# Designing a Minibinder Against the Heat Shock Protein HspQ

An aspartate sits on a strand of HspQ with a valine on either side, a negative charge set in a greasy surface. A binder here has to satisfy the charge and cover the grease together. The target is heat shock protein HspQ from Pseudomonadota, and the binder is a 63-residue minibinder. Every structure and binding effect described here is a model's prediction, not an experimental finding.

Target sequence (HspQ): MGTVTKITRAKFSVGELIHHRLFDYRGVIVDVDGKCQAPDDWYDQVARSRPPKDKPWYHVLVHGSSQSTYVAEQNLEPDPSSDPIDHPLL

Starting binder sequence: QESEKERTLRIFRRNYRIIRKNGPGPKLYSKNGAGLSPAERSFRRSFRLLRKLQPKLFSYYNQ

Computed backbone of the complex, before any changes:
């Protein structure tokens, strides 16, 4: 038998272009967590939509910005545009 | 002489281009990267290192 590695199904993968449903921005996924890894005080202050903590959360580089965000799966959709992401890290 | 930050960013960008060209991998995720391609593992690792090297450039400000 051996050690079982927990594998989580996720709606998106690294490198995928996405659009944020609430704040209407485009971005690219650069990392995925199987559940929310942010501190509870951050979640209480920032995650006003109260998205599930036990579903995947994504690190996103925001198009047209030098910023990154940490986004719950329910707030993302596939990017309707295929245009490249403009970000200083890319 | 290339710094650790510059090398990490170069690897990050190279793997980004590979992933964009080849398309996203399977929608399976684990903490140790099981199920990811080598480019995806390297991309994720280099991103995490960039976060450690430049923490003020990465903020959690919207969900």
């Amino acid at each position: 038998m051996g050690t079982v590695t927990k594998i989580t199904r996720a709606k998106f993968s690294v490198g995928e272009l996405i659009h944020h449903r609430l704040f209407d921005y485009r971005g690219v996924i650069v990392d995925v967590d199987g559940k929310c890894q942010a501190p509870d005080d951050w979640y209480d202050q920032v995650a006003r939509s109260r998205p599930p903590k036990d579903k995947p959360w994504y690190h996103v580089l925001v198009h047209g910005s030098s910023q990154s965000t940490y986004v719950a799966e329910q707030n993302l959709e596939p990017d309707p545009s295929s245009d490249p992401i403009d970000h200083p890290l890319l | 002489q290339e710094s650790e930050k510059e090398r990490t960013l170069r690897i990050f960008r190279r793997n980004y281009r590979i992933i964009r060209k080849n398309g996203p991998g399977p929608k399976l995720y684990s903490k140790n990267g099981a199920g990811l391609s080598p480019a995806e593992r390297s991309f994720r690792r280099s991103f995490r290192l960039l976060r450690k090297l430049q923490p003020k450039l990465f903020s959690y400000y919207n969900q």

That aspartate is target Asp31, between Val30 and Val32. In the starting model, binder Arg44 and Arg48 form salt bridges with it, and binder Phe47 packs on Val30, Asp31 and His59. On the first helix, binder Phe12 covers target Val30, Leu61, Leu89 and Leu90. A binder loop around Lys27 and Tyr29 pairs backbone to backbone with target Ala10 and Thr8. Each mutant below is compared with the parent, the best design so far.

## L57I

Binder Leu57 lies in the loop after the second helix, where it only grazes target Ser66 and Ser68. The replacement is isoleucine, a side chain of the same size and greasiness.

Predicted affinity is essentially unchanged, and the parent stays. Ile57 makes equally marginal contact with target Ser66 and Gln67. Similar side chains at a sparse edge probably have little to alter.

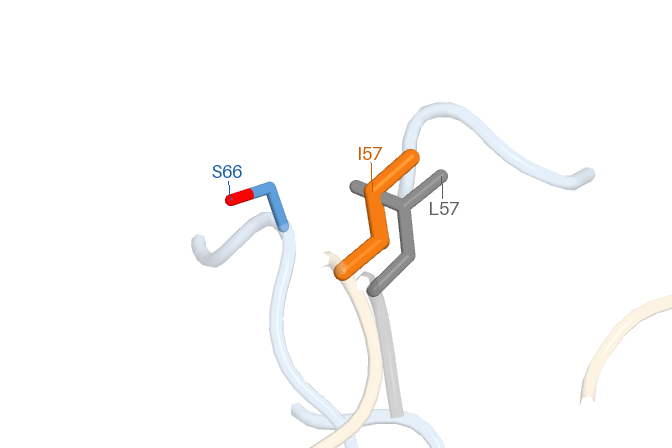
Close-up of L57I near target Ser66, with the old side chain in gray, the new one in orange and the target in blue. Dashes in these pictures mark polar contacts in a single prediction; the text follows the consensus of the predictions, so the two can differ.

## S59Q

Binder Ser59, in the same loop, lightly touches target Ser68 and Thr69. Glutamine is longer and still polar.

The mutant comes out level with the parent in predicted affinity, so the parent is kept. Gln59 has only a slight contact with target Ser68; the added length seems to find no new partner.

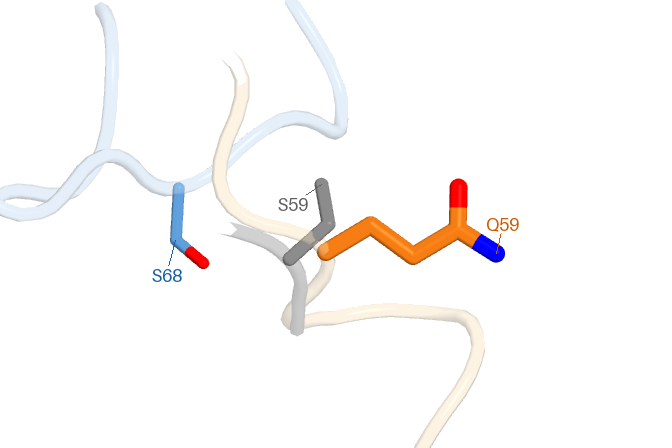
Close-up of S59Q near target Ser68.

## F47D

Binder Phe47, on the second helix, packs on target Val30, Asp31 and His59. The replacement trades its ring for a short, negatively charged side chain.

Predicted affinity is lower, and the parent stands. The packing disappears and Asp47 sits close to target Asp31, a like charge. Binder Glu40 also loses its contact with target Val14, while binder Asn32 and Tyr60 gain hydrogen bonds to target Thr5 and His59. The likely reason is lost aromatic packing combined with charge repulsion.

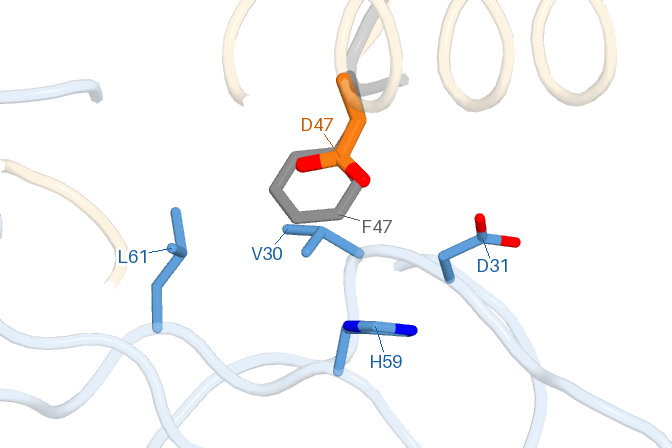
Close-up of F47D with target Val30, Asp31, His59 and Leu61.

## K31E

Binder Lys31 is in the loop between the helices and has no steady contact with the target. Glutamate reverses its charge.

Here predicted affinity is higher, and K31E is carried forward in the new parent. Yet Glu31 has no steady target contact either, and the one recorded change elsewhere is a loss, binder Arg48 no longer packing on target Asp31. The contacts do not explain the gain.

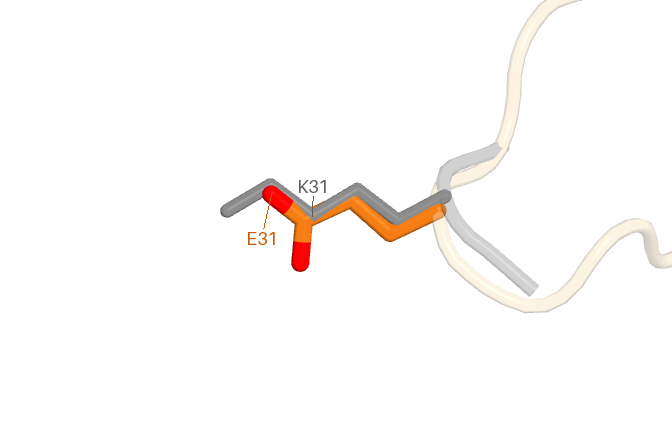
Close-up of K31E, with no target residue close enough to be drawn.

## L28R

In the new parent, binder Leu28 packs on target Ile7 from the inter-helix loop. Arginine brings length and a positive charge.

Predicted affinity barely moves, and the parent is retained. Arg28 still packs on target Ile7, and neighboring binder Lys27 picks up a contact with target Phe12. The carbon chain of arginine can plausibly stand in for leucine here.

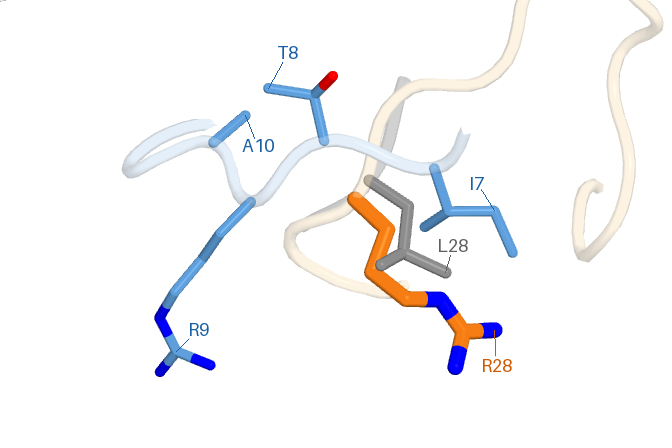
Close-up of L28R with target Ile7, Thr8, Arg9 and Ala10.

## N62D

Binder Asn62, near the C-terminus, packs on target Phe23, Tyr25 and Thr69 and hydrogen-bonds to Tyr25. Aspartate is nearly the same size but carries a negative charge.

There is no real change in predicted affinity, and the parent remains. Asp62 keeps every one of those contacts, although the backbone of binder Gln63 loses a hydrogen bond to target His20. Matching size and polarity probably account for the tolerance.

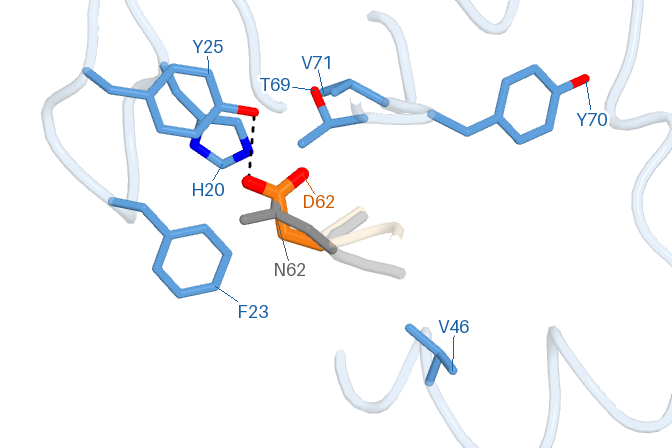
Close-up of N62D with target residues including Phe23, Tyr25 and Thr69.

## Y29K

Binder Tyr29 pairs its backbone with that of target Thr8, while its side chain packs on Val32, Asp33 and Gly34. Lysine removes the ring and adds a positive charge, with target Asp33 nearby as a possible partner.

Predicted affinity is lower, so the parent is unchanged. No salt bridge to Asp33 appears: Lys29 merely grazes target Ser13, and its backbone pairing with Thr8 is gone. The pairing of binder Lys27 with target Ala10 goes too, as does the Arg48 salt bridge to Asp33, though binder Arg44 regains one to Asp31. Losing the aromatic surface likely weakens the hold of this loop.

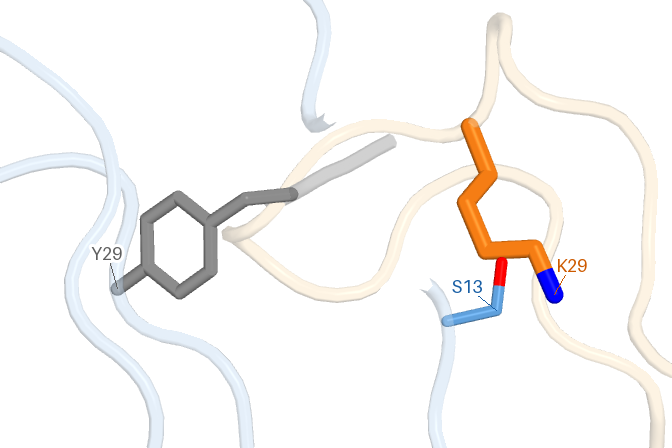
Close-up of Y29K near target Ser13, with the old binder laid onto the new pose.

## L57I in the K31E parent

The earlier replacement returns in the new background. Binder Leu57 now has faint contacts with target Ser66, Gln67, Ser68 and Leu89.

Again predicted affinity is about the same, and the parent stays as it is. Ile57 touches target Ser66 and Ser68 just as lightly, which fits a near-equivalent swap at a loosely packed spot.

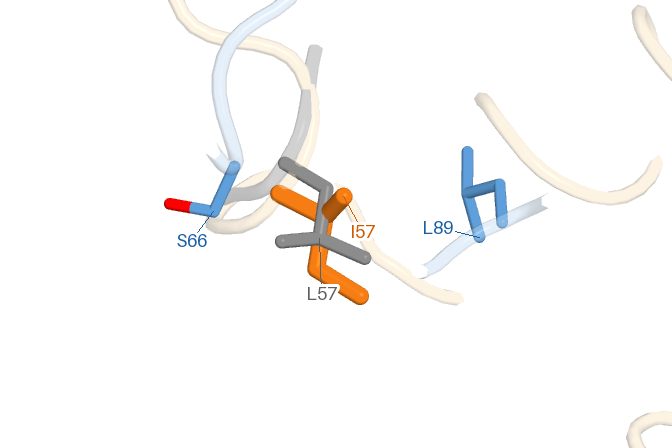
Close-up of L57I in the K31E parent, with target Ser66 and Leu89.

## L36D, E40V and L57I

Three replacements arrive together. Binder Leu36, in the inter-helix loop, and Glu40, at the start of the second helix, have no steady target contact in this parent; Leu57 has only its faint ones. Aspartate makes position 36 charged, valine makes position 40 greasy, and isoleucine is the swap just seen.

Predicted affinity is higher, and all three replacements join the parent. Val40 now packs on target Val14, a natural match of two nonpolar side chains, while Asp36 still touches nothing steadily and Ile57 stays marginal. Binder Lys27 gains packing on target Phe12 and Ser13 but loses its salt bridge to Glu16. Since L57I alone is neutral in this background, the gain more likely involves L36D, E40V or the combination; the trial cannot separate them.

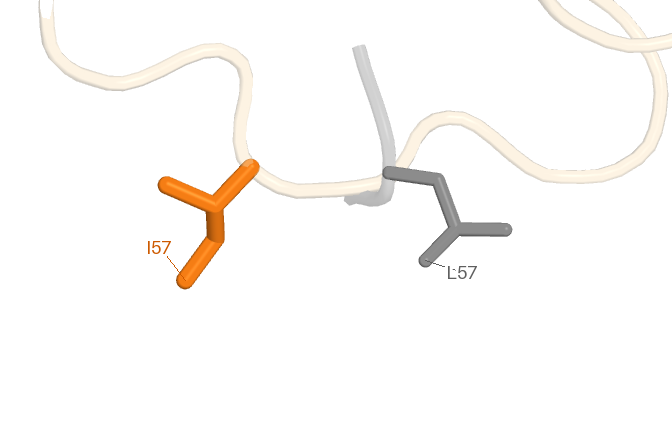
Close-up of L57I from the L36D, E40V and L57I mutant, with the old binder laid onto the new pose and no target residue close enough to be drawn.

## F47H

Binder Phe47 still packs on target Val30, Asp31 and His59. Histidine keeps a ring, but a smaller and more polar one.

The predicted affinity is about the same as the parent's, and the parent is kept. His47 holds on to target Val30 and His59 but drops Asp31, and binder Arg51 and Phe58 lose their packing on His59 and Ser68. A retained aromatic ring may be enough here.

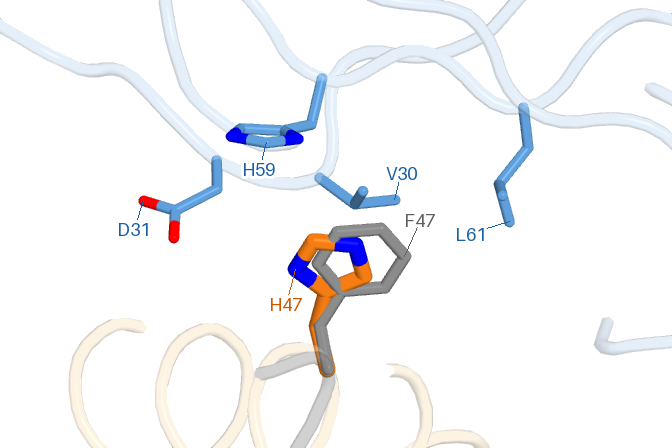
Close-up of F47H with target Val30, Asp31, His59 and Leu61.

## K27S, Y29V and F47K

This mutant changes two loop residues and one helix residue. Binder Lys27 pairs with the backbone of target Ala10, hydrogen-bonds through its side chain to the backbone of Lys11, and packs on Lys11, Phe12 and Ser13. Binder Tyr29 pairs with Thr8, packs on Ala10, Ser13, Val14 and Val32, and its side chain hydrogen-bonds to the backbone of Val14. Phe47 has the contacts described above.

Predicted affinity is much lower, and the parent stands. Lys47 looks good on paper, packing on the same three target residues with a salt bridge to Asp31 and a hydrogen bond to His59. Ser27 and Val29, however, keep their backbone pairings but lose most side-chain contacts, and binder Val40 comes off target Val14. The smaller loop side chains probably contribute, though no single replacement can be blamed.

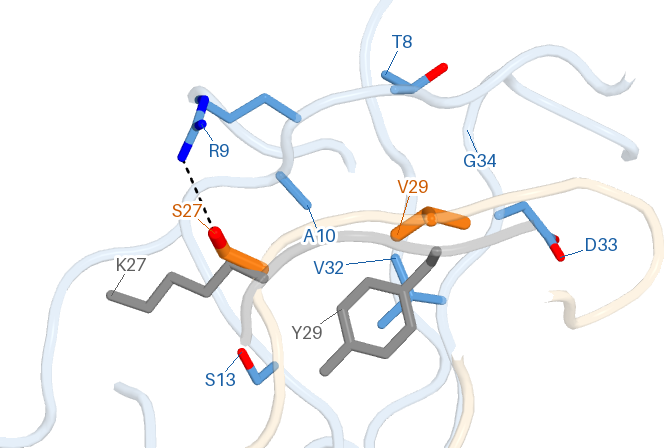
Close-up of Y29V and K27S with target residues including Thr8, Ala10, Ser13 and Val32.

## Y29L, S59Y and N62L

Binder Tyr29 has the contacts just listed, Ser59 hydrogen-bonds to target Gln67, and Asn62 packs on target Phe23 and Val46. All three become larger or greasier, except that leucine at 29 gives up the ring and hydroxyl.

Predicted affinity is lower, and the parent is retained. Tyr59 packs on target His59 and Tyr70, and Leu62 on Phe23, Tyr25 and Thr69, so new contacts do form. Leu29 keeps its backbone pairing and some packing but, having no polar group, loses the side-chain hydrogen bond to Val14. That loss may matter, but the three effects are not separated.

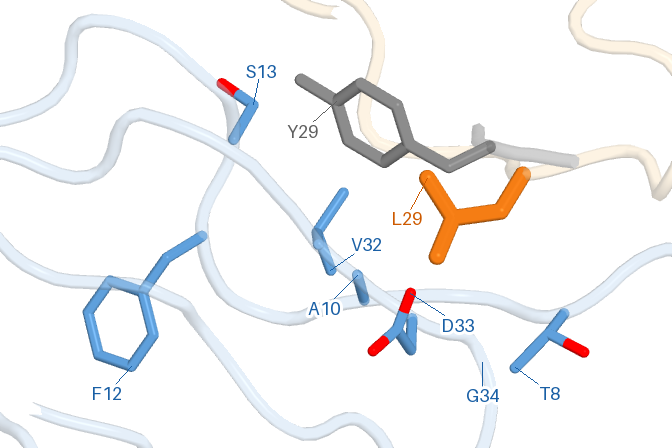
Close-up of Y29L with target residues including Thr8, Ala10, Ser13 and Val32.

## E31K

Binder Glu31, which now hydrogen-bonds to target Gln37, goes back to the original lysine.

Predicted affinity is practically unchanged, and the parent keeps its glutamate. Lys31 has no steady target contact, while the side chain of binder Gln63 gains a hydrogen bond to the backbone of target Arg48. The bond to Gln37 therefore seems to be worth little in this background.

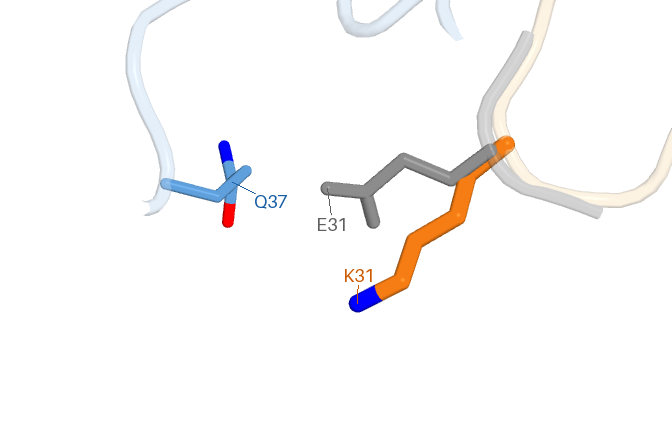
Close-up of E31K with target Gln37.

## F12I, F43Y and F47L

Three phenylalanines change at once. Binder Phe12 packs on target Val30, Leu61, Leu89 and Leu90; Phe43 on Val14 and Val30; Phe47 on Val30, Asp31 and His59.

The mutant's predicted affinity is much lower, and the parent stays in place. Ile12 only skims target Leu89 and Leu90, and Leu47 keeps Val30 alone, whereas Tyr43 retains both its partners. A new salt bridge from binder Arg51 to target Asp31 does not make up the difference. Lost aromatic surface at 12 and 47 is the likeliest cause, though the shares remain unknown.

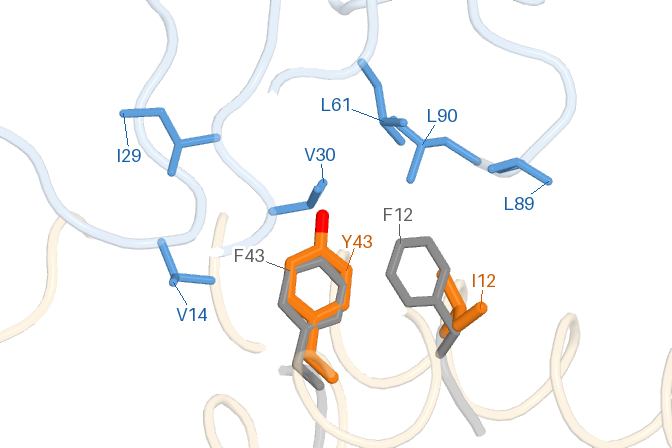
Close-up of F43Y and F12I with target residues including Val14, Val30, Leu61, Leu89 and Leu90.

## L9I

Binder Leu9, on the first helix, packs on target Leu89. Isoleucine is the same size and equally nonpolar.

Predicted affinity holds steady, and the parent is unchanged. Ile9 still packs on Leu89, as expected for so similar a side chain.

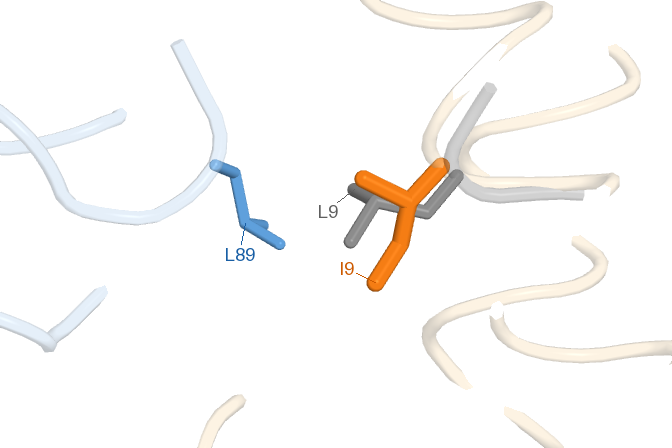
Close-up of L9I with target Leu89.

## Y61K

Binder Tyr61, in the C-terminal loop, only brushes target Trp42, Val46 and Thr69. Lysine swaps the ring for a flexible, charged chain.

Predicted affinity is much the same, and the parent remains. Lys61 packs on target Gln67 instead, a polar neighbor that suits it. The ring has little contact to lose.

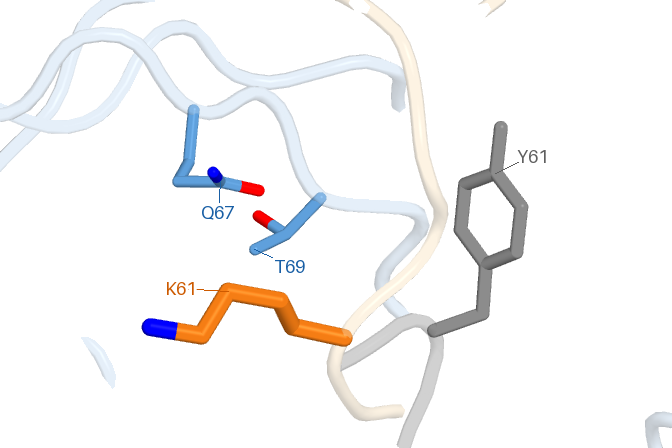
Close-up of Y61K with target Gln67 and Thr69, with the old binder laid onto the new pose.

## K27F

Binder Lys27, changed earlier only in company, is now replaced alone. Phenylalanine cannot make the side-chain hydrogen bond to the backbone of target Lys11.

No meaningful shift in predicted affinity follows, and the parent is kept. Phe27 retains the pairing with target Ala10 and the packing on Lys11, Phe12 and Ser13. Bulk appears able to offset the missing hydrogen bond.

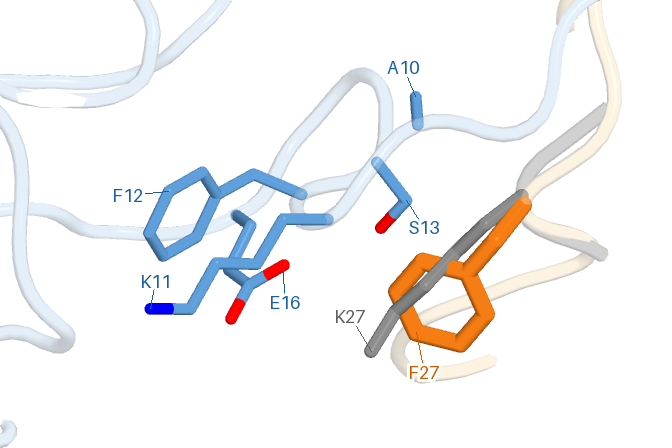
Close-up of K27F with target Ala10, Lys11, Phe12, Ser13 and Glu16.

## I57F

Binder Ile57 faintly touches target Gln67 and Ser68. Phenylalanine offers a much larger nonpolar surface.

Predicted affinity is no different to speak of, and the parent stays. Phe57 still makes only marginal contact, with target Ser66, Gln67 and Ser68, while binder Tyr61 gains a hydrogen bond to Gln67. These small polar neighbors probably give a greasy ring little to pack on.

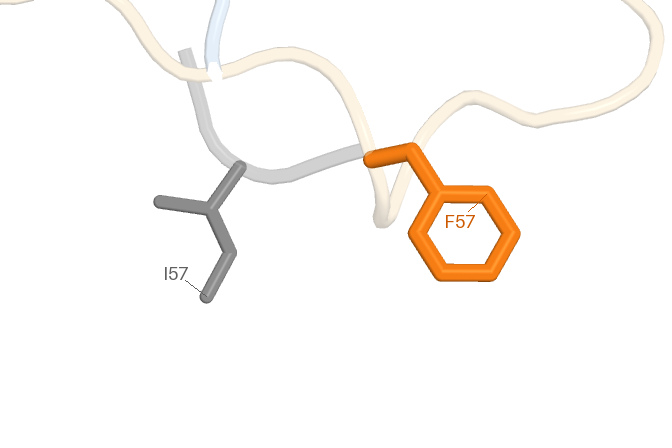
Close-up of I57F, with the old binder laid onto the new pose and no target residue close enough to be drawn.

## R20Q, A34Q and Y61W

Binder Arg20, on the first helix, hydrogen-bonds through its side chain to the backbone of target Gly15 and packs on Leu17. Ala34 grazes Thr5 and Ile7, and Tyr61 brushes Trp42, Val46 and Thr69.

Together the replacements leave predicted affinity about the same, and the parent is not replaced. Gln20 keeps the hydrogen bond but loses Leu17, Gln34 barely reaches Thr5, and Trp61 packs on Tyr25 and Thr69. Small gains and losses may cancel, though the trio cannot show which.

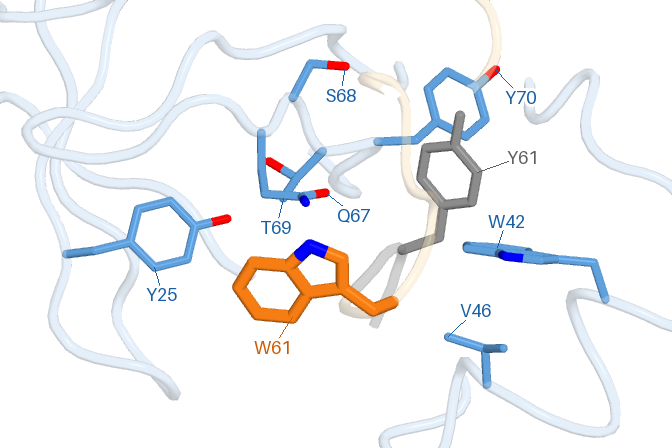
Close-up of Y61W with target residues including Tyr25, Trp42, Gln67 and Thr69.

## The best design

The best design is the parent carrying K31E, L36D, E40V and L57I. Its predicted affinity is much higher than that of the starting binder, and the model places its interface with confidence.

Final binder sequence: QESEKERTLRIFRRNYRIIRKNGPGPKLYSENGAGDSPAVRSFRRSFRLLRKLQPKIFSYYNQ

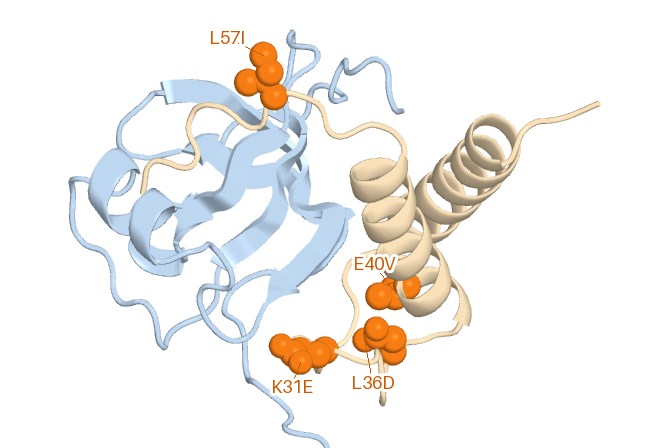
The whole final complex, with the target in pale blue, the binder in pale orange and the side chains that differ from the start as orange spheres.

## What this target wants from a binder

The predictions favor an aromatic side chain at binder position 47, over target Val30 and His59. Phenylalanine and histidine come out alike there, while aspartate, beside target Asp31, lowers predicted affinity. Leucine and lysine appear only in losing combinations, so their own effects are unknown. Phenylalanine at 12 has the broadest greasy contact, on Val30, Leu61, Leu89 and Leu90; isoleucine loses most of it, again in a combination. Position 43 also packs on nonpolar Val14 and Val30, but its needs are not isolated.

Tyrosine is the favored choice at 29. Lysine alone is worse, and valine and leucine both sit in mutants that lose. Position 27 seems to need bulk more than charge, since phenylalanine matches lysine. Valine at 40 suits target Val14, though its share of the gain is unproven. Arginines at 44 and 48 answer the charge of Asp31, a sensible pairing that no replacement here tests.

Positions 9, 28, 57 and 61 tolerate the changes tried, as does 62 for aspartate, so they offer room for other goals but little predicted gain. Glutamate at 31 helps in the starting background, yet reverting it later costs nothing, a reminder that an edit's value depends on its surroundings. Above all, the predictions advise against placing negative charge next to Asp31 or trimming the aromatic residues, and against trusting a new salt bridge to repay lost packing.